Changing a nanobody against a bacterial glycosyltransferase

The target, a glycosyltransferase family 2 protein from Enterobacteriaceae (possibly one domain of it), has the sequence: MSETSLVSVYITTRNRPDMLDRALASLTKQTFRNFEVLICNDNSEAKYLSYYTNVIEKYNNSFNGLVYIVNENTMGACYSRNILIHQAKGEFVTGLDDDDYFFRKDLNFLFHLVS

The starting binder, a nanobody, has the sequence: QVQLQESGGGLVMTGGSLRLSCAVSGRTDSILAMAWFRQAPGKEREFVSGMNGLSGTTYSADSVKDRFTISRDKTKNTVYLQMNSLKPEDTAVYYCAADARITNRRQTGESDYNYWGQGTQVTVSS

Folding the sequences together gives this model.
């Protein structure tokens, strides 16, 4: 992957702010740096909202692009992914869905495949 | 949903000052991106000044950056545009805009904002 190609990384999340924190921490460790992060919180329960806000604020300066969207109704991972892809500005788009362990567990292999 | 209502427009002489207000109601989450746009007769609507919802960082179009300041009073749910050293070319309808999506991107395009006020007229006379 060229260092000049922008990559948009989408993440859908619901009721698991700790998993979002882990995913974002992993992205901060990537040697490829020309990417933006797009996050959709699919109407998580109110008890998680402050944790999500704290996670987003924690990574405020960690990425060149960061977008965080909260659905007002639970719409599912597919709907959430589609709204994030619509917001994406990258030449390439890759992602991590809440219910897709292959993408969630190892974002490094995705960056190695894009080149 | 978010509702926006501008006020404070009027007639002012060149070199004068004016403060626009934008009352924000409805969804009052702590993180709203806010901006002012303007539209002069016969021209397209253009970005004036904005405030990032995530960082609170402000930024302005080059033509106004030394003269206009966006600010927010969180206790009143009101966003302001302080306009100093006004010129005739500042004559326009000024619009308040908001976006409930949270981003660290600069948002200078009309398509970056989902909520709009009705506008307030500013006229700068020679």
């Amino acid at each position: 992957m060229s260092e000049t190609s922008l990559v948009s990384v989408y993440i859908t999340t619901r009721n698991r702010p700790d998993m979002l924190d882990r995913a974002l921490a992993s992205l901060t460790k990537q040697t490829f740096r020309n990417f933006e992060v797009l996050i959709c919180n699919d109407n998580s329960e109110a008890k998680y909202l402050s944790y999500y806000t704290n996670v987003i604020e924690k990574y405020n300066n960690s990425f060149n692009g960061l977008v965080y969207i909260v659905n007002e109704n639970t719409m599912g991972a597919c709907y959430s992914r589609n709204i994030l892809i619509h917001q994406a500005k990258g030449e390439f788009v890759t992602g991590l869905d809440d219910d897709d362990y292959f993408f969630r567990k190892d974002l490094n292999f995705l960056f190695h495949l894009v080149s | 949903q978010v509702q926006l209502q501008e006020s404070g427009g009027g007639l002012v002489m060149t070199g004068g000052s004016l403060r626009l207000s934008c009352a924000v109601s409805g969804r009052t989450d702590s993180i709203l991106a806010m901006a002012w746009f303007r539209q002069a007769p016969g021209k397209e609507r253009e970005f004036v000044s904005g405030m990032n919802g995530l960082s609170g960082t402000t930024y302005s179009a080059d033509s106004v950056k030394d003269r206009f300041t966006i600010s927010r009073d969180k206790t009143k749910n009101t966003v302001y545009l302080q306009m100093n050293s006004l010129k005739p070319e500042d004559t326009a309808v000024y619009y308040c805009a908001a976006d409930a999506r949270i981003t660290n991107r600069r948002q200078t395009g009309e398509s970056d904002y989902n909520y709009w006020g009705q506008g307030t007229q500013v006229t700068v006379s020679s």

The site centers on the target strand from G65 to V70, with neighboring loops and helices. Residues are numbered sequentially along each chain, without an antibody scheme. At the start, the binder's CDR3 runs along this strand from R101 to R105, and L54 in CDR2 rests against target N60.

All structures and effects here come from computed predictions, and none has been measured. Each trial alters the template, meaning the best design so far, and is judged against it.

Trial 1. Does N104S leave the binder's affinity intact?

Result: No, predicted affinity drops. In CDR3, N104 hydrogen-bonds to the backbone of target N60, F63 and L66 and packs against G65 and L66. With serine, the model cannot place the binder reliably. Serine is polar too, but its short hydroxyl probably cannot span the backbone groups that the amide reaches. N104 stays.

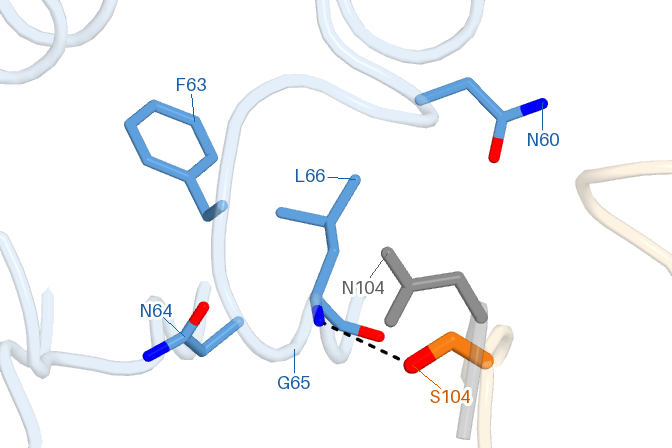
N104S near target N60 and F63 to L66, with the old side chain gray, the new one orange and target residues blue. Here and below, any dashes link polar atoms that lie close in one sampled model; the text counts only contacts that most of the models share.

Trial 2. By your best estimate, does A100R strengthen, weaken or preserve binding?

Result: Strengthens it greatly, by this estimate. A100 in CDR3 has no lasting contact. Arginine pairs backbone to backbone with target V70, hydrogen-bonds through its side chain to the V70 backbone and to N71, and lies against E72. Its length and hydrogen-bond donors seem to extend the grip along the strand.

The pose shifts as well. Binder L32 and L54 settle on target Y68 and binder R27 reaches the E72 backbone, while L54 leaves target N60, T103 loses its bond to target L66, and R105 its salt bridge to target E36. A100R enters the template.

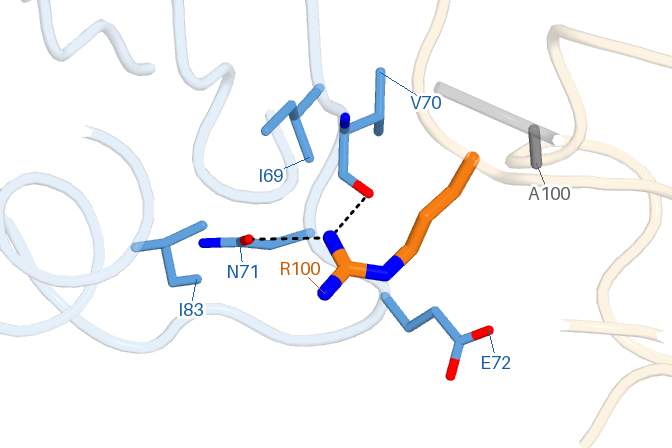
A100R beside target I69, V70, N71, E72 and I83.

Trial 3. After S55G, how well does this binder bind?

Result: Probably far less well than before. S55 in CDR2 only grazes target E57, and glycine holds no contact, which hardly explains so large a loss. Elsewhere, binder L54 leaves target Y68 and R100 releases target N71, although the original T103 and R105 bonds return. Glycine may loosen the loop that presents L54. S55 is retained.

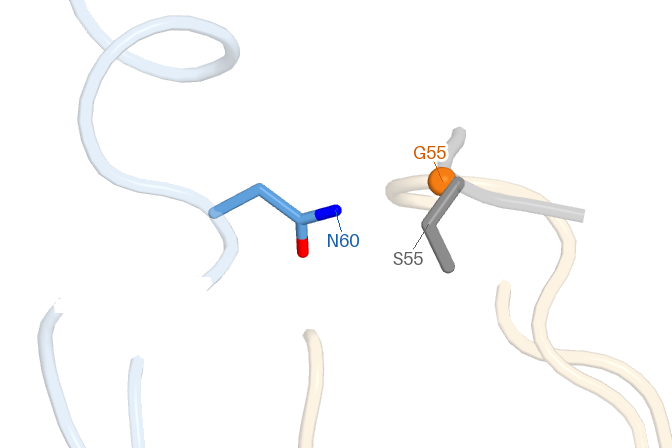
S55G near target N60, with the old binder laid onto the new pose.

Trial 4. What's the binding verdict on N104T?

Result: Unfavorable, with much weaker binding predicted. The asparagine's bonds to the backbone of target N60, F63 and L66 give way to a complex with no dependable pose. Threonine, like serine, offers a short hydroxyl in place of an amide, suggesting that polarity alone is insufficient. The template is unchanged.

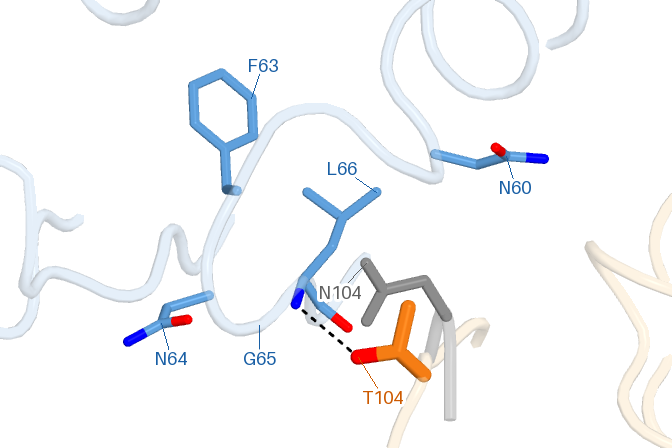
N104T beside target N60 and F63 to L66.

Trial 5. In which direction does R100L push binding?

Result: Sharply downward, in the prediction. Leucine has bulk, but its side chain cannot make arginine's hydrogen bonds to target V70 and N71, and no convincing arrangement emerges. This end of the strand appears to need polar reach. R100 stays.

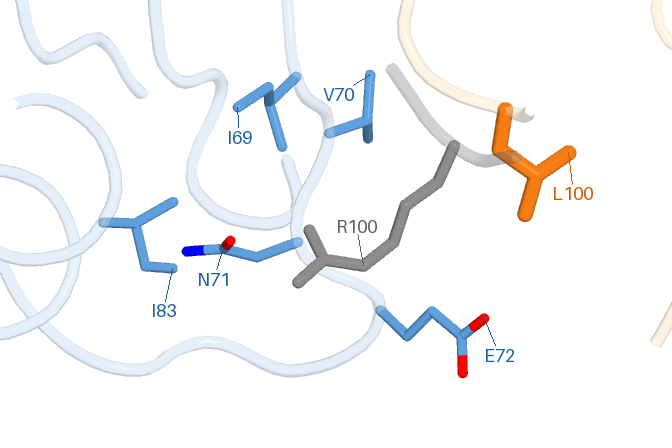
R100L beside target I69 to E72 and I83.

Trial 6. In what direction, if any, would R27Y move binding?

Result: Downward, according to the model. R27 in CDR1 lies against target E72 and hydrogen-bonds to its backbone, whereas tyrosine stays out of contact. Binder R100 gains a salt bridge to E72 but loses its backbone pairing with V70, and binder L32 and L54 slip off Y68. Flexible, positive arginine may help seat this template near the acidic residue. The change is dropped.

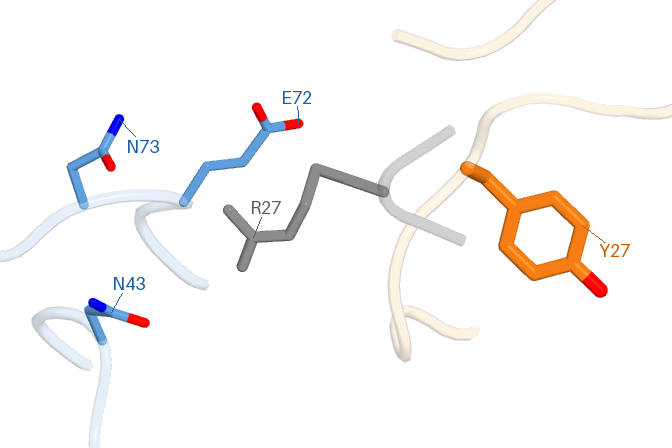
R27Y near target N43, E72 and N73.

Trial 7. Does L54Y/Y115F leave affinity intact?

Result: No, predicted affinity falls steeply. Binder L54 packs on target I56 and Y68, and Y115 in CDR3 hydrogen-bonds to target E72. The variant has no trustworthy pose. A ring at 54 may crowd the patch, and phenylalanine lacks the hydroxyl for E72, but the two effects cannot be separated. Neither change is kept.

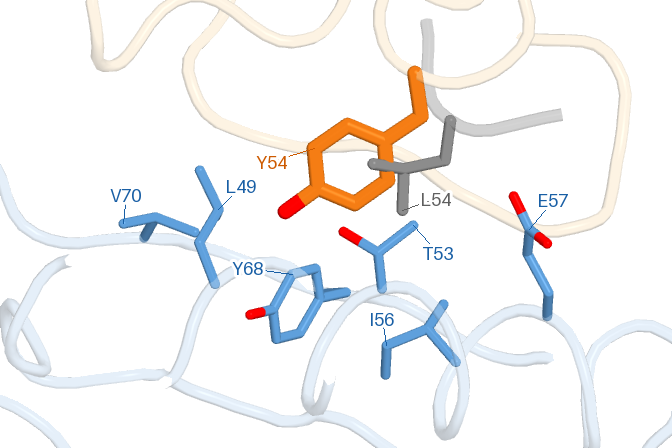
L54Y among target L49, T53, I56, E57, Y68 and V70.

Trial 8. Would you estimate that L32F strengthens, weakens or preserves binding?

Result: Weakens it greatly, by this estimate. L32 in CDR1 sits on target Y68 and V70, but phenylalanine keeps neither contact. Binder L54 also moves from Y68 to E57, and R100 loses its backbone pairing with V70 while gaining a salt bridge to E72. The rigid ring probably fits this hydrophobic surface poorly. L32 remains.

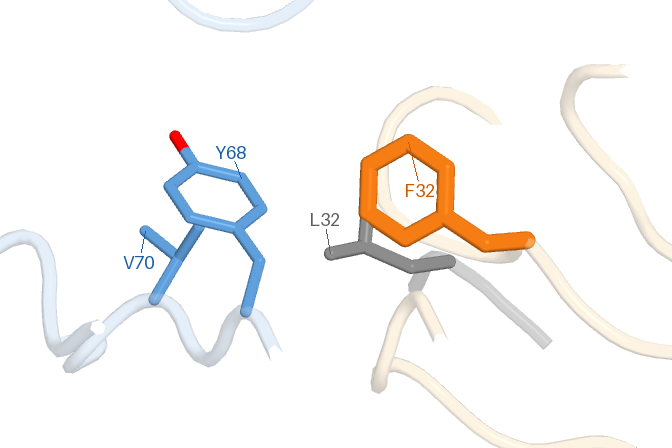
L32F beside target Y68 and V70.

Trial 9. How well does the binder bind after N104R?

Result: Probably far less well than before. Arginine has ample hydrogen-bond donors, yet replacing the amide that holds the backbone of target N60, F63 and L66 again leaves the pose uncertain. With shorter and longer side chains both faring poorly, asparagine's particular geometry seems to matter. It stays.

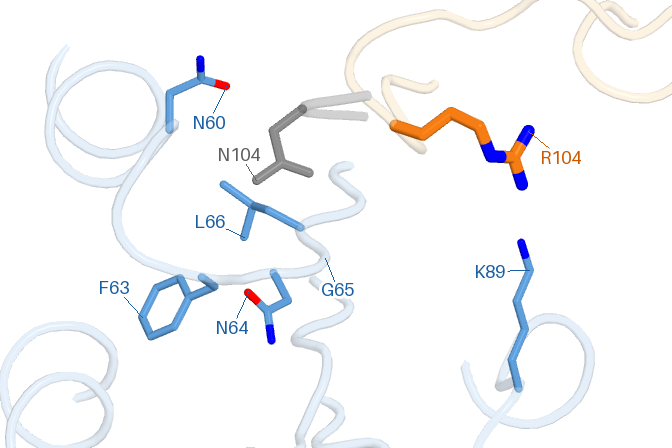
N104R near target N60, F63 to L66 and K89, with the variant laid onto the earlier design's pose.

Trial 10. What's the verdict on I31V/I102V?

Result: Favorable, with stronger binding predicted. Position 31 in CDR1 has no stable contact before or after. V102 in CDR3 keeps isoleucine's backbone pairing and packing with target Y68, and both residues have the beta-branched shape that suits a strand. Binder S30 gains a hydrogen bond to target E72, and R101 now packs on target Q87. Slimmer side chains may let the loops settle, though neither change can be credited alone. Both join the template.

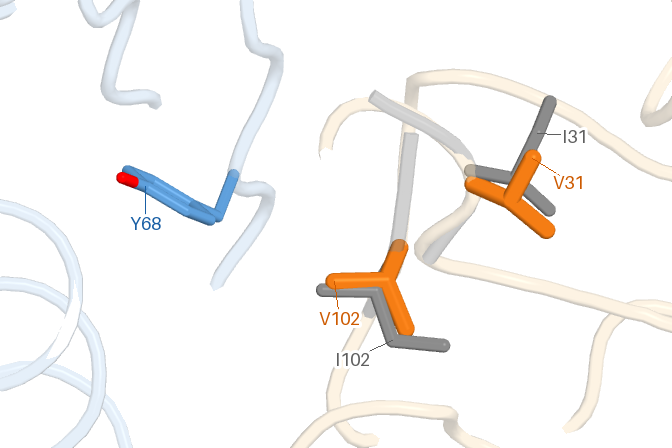
I102V and I31V, shown with target Y68.

Trial 11. Which way does L54H/Y115W push binding?

Result: Steeply downward, as modelled. H54 keeps leucine's contacts with target I56 and Y68 and adds T53, but W115 merely brushes target E72, to which tyrosine hydrogen-bonds. Binder S30 loses its bond to E72, and R100 its packing there. The visible damage gathers around E72, though the more polar histidine may contribute. Both changes are discarded.

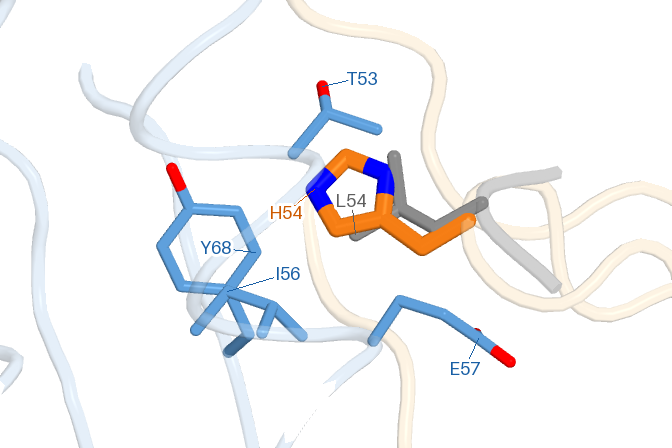
L54H among target T53, I56, E57 and Y68.

Trial 12. In what direction, if any, would L54K/N104V move binding?

Result: Far downward, by prediction. Lysine brings a charge to the position that packs on target I56 and Y68, while valine removes the amide that binds the backbone of target N60, F63 and L66. The binder finds no credible placement. Earlier trials suggest that losing N104 could suffice, so this says little about lysine. The template stands.

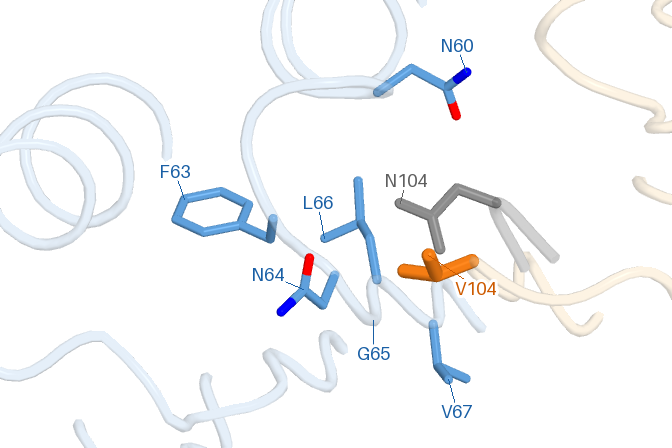
N104V near target N60 and F63 to V67, with the variant laid onto the earlier design's pose.

Trial 13. Does R100A leave affinity intact?

Result: No, predicted affinity drops sharply. R100 now packs on target I69 and E72 besides bonding to V70 and N71, and restoring alanine leaves the pose unresolved. Alanine still has a backbone available for pairing, so arginine's side chain probably holds that pairing in place. R100 is kept.

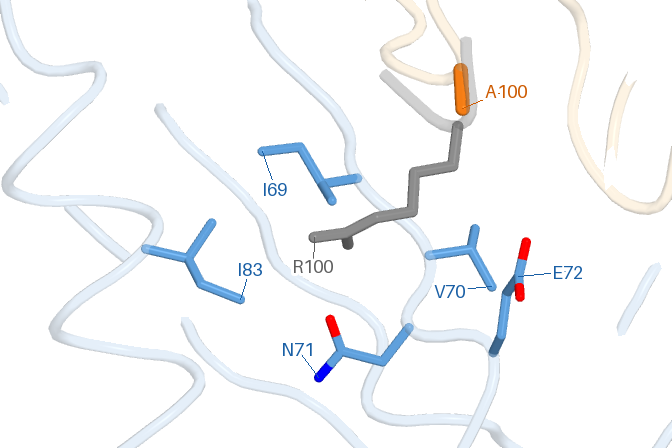
R100A beside target I69 to E72 and I83.

Trial 14. What is your estimate for L54I: does it strengthen, weaken or preserve binding?

Result: Strengthens it, by this estimate. Isoleucine keeps leucine's packing on target I56 and Y68 and also reaches E57, while binder S30 comes to rest against target E72. With size and hydrophobicity unchanged, the different branching probably fits better between helix and strand. L54I is carried forward.

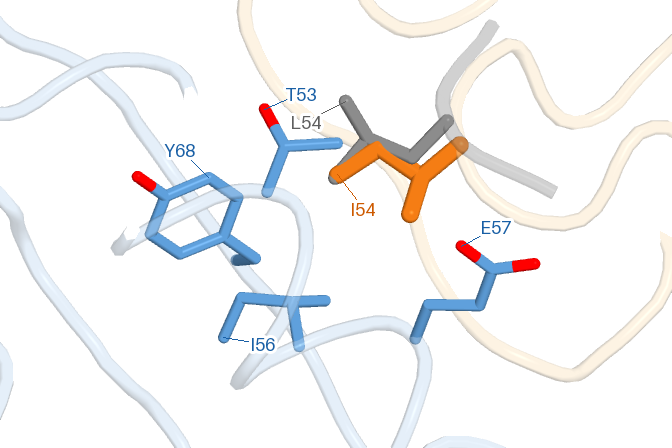
L54I among target T53, I56, E57 and Y68.

Trial 15. After I54D, how well does this binder bind?

Result: Probably much less well than before. Isoleucine's packing on target I56, E57 and Y68 is replaced by an uncertain pose. Aspartate would put a negative charge against hydrophobic side chains and close to acidic E57, both likely costs. I54 stays.

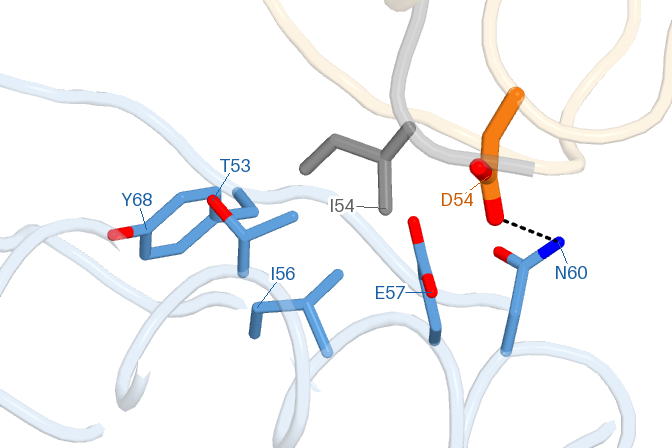
I54D among target T53, I56, E57, N60 and Y68.

Trial 16. What's the binding verdict on R27Y/R101S?

Result: Unfavorable, with far weaker binding expected. In this template R27 hydrogen-bonds to target N43 and the E72 backbone. R101 lies across target V67, I69 and Q87 and hydrogen-bonds to Q87, a reach that serine lacks. The variant cannot be docked with confidence. R27Y has already hurt an earlier template by itself, so the share due to R101S is unknown. Both arginines remain.

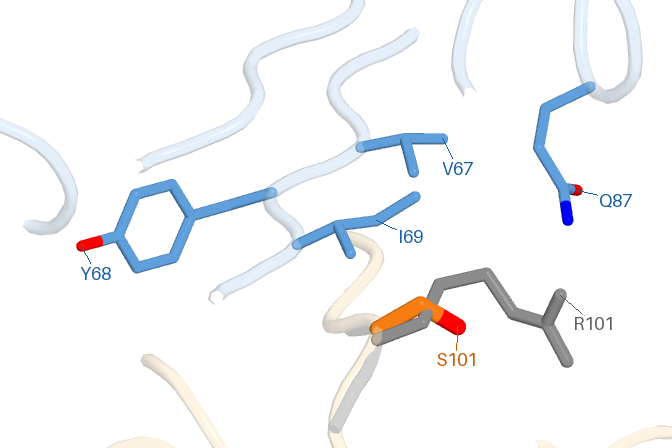
R101S near target V67, Y68, I69 and Q87.

Trial 17. In which direction does S30N/L32G push binding?

Result: Strongly downward, in the model. N30 in CDR1 keeps serine's hydrogen bond and packing with target E72, but G32 gives up leucine's contacts with target Y68 and V70. Binder I54 also leaves Y68 and picks up target N60 and L66. The missing leucine is the likelier cause, though it is not tested alone here. Neither change is adopted.

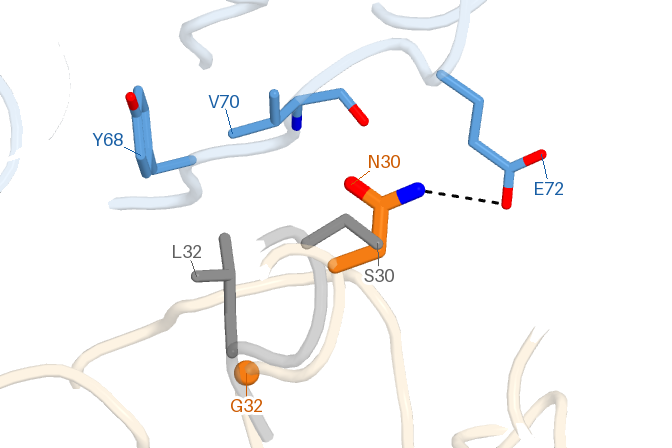
S30N and L32G near target Y68, V70 and E72.

Trial 18. In what direction, if any, would S30I/D99A move binding?

Result: Upward, by prediction. I30 trades serine's hydrogen bond to target E72 for packing on both V70 and E72. Position 99 in CDR3 has no sustained contact with either side chain. Binder I54 adds target T53, while R27 loses its N43 bond and E72 packing, and R100 leaves I69. Wider hydrophobic cover may help, as may removing a negative charge when the site is partly acidic, but the contributions are not separable. Both changes are kept.

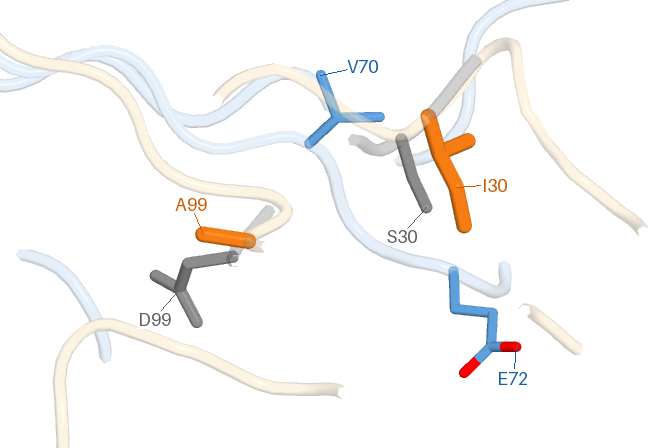
S30I and D99A, shown with target V70 and E72.

This last template is the best design overall, carrying S30I, I31V, L54I, D99A, A100R and I102V. It has a confidently modelled interface and is predicted to bind far better than the start.

Its sequence is: QVQLQESGGGLVMTGGSLRLSCAVSGRTDIVLAMAWFRQAPGKEREFVSGMNGISGTTYSADSVKDRFTISRDKTKNTVYLQMNSLKPEDTAVYYCAAARRVTNRRQTGESDYNYWGQGTQVTVSS

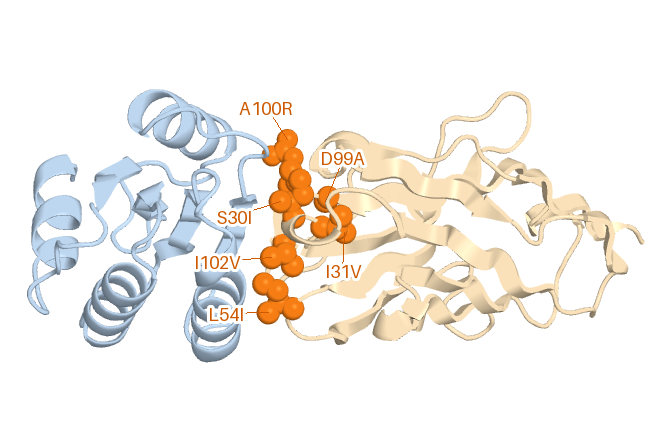
The final complex, with the target pale blue, the binder pale orange and the side chains that differ from the start as orange spheres.

The predictions favor a CDR3 that pairs with the target strand, joining binder 100, 102 and 104 to the backbones of target V70, Y68 and L66. At one end they favor asparagine at 104, whose amide holds the target loop's backbone, over every replacement tried. At the other they favor long, polar arginine at 100 over alanine or leucine. Between them, a beta-branched residue suits 102, and R101 reaches target Q87, although its value is never isolated.

Beside this pairing, the predictions favor medium-sized aliphatic side chains over target I56, Y68 and V70: isoleucine at binder 54, leucine at 32 and, less certainly, isoleucine at 30. They disfavor aspartate at 54, phenylalanine at 32, glycine at 55 and tyrosine at 27, though R27 has no steady contact in the final model. Evidence from paired changes only also favors keeping Y115 for its hydrogen bond to target E72, and avoiding rings at 54 and glycine at 32.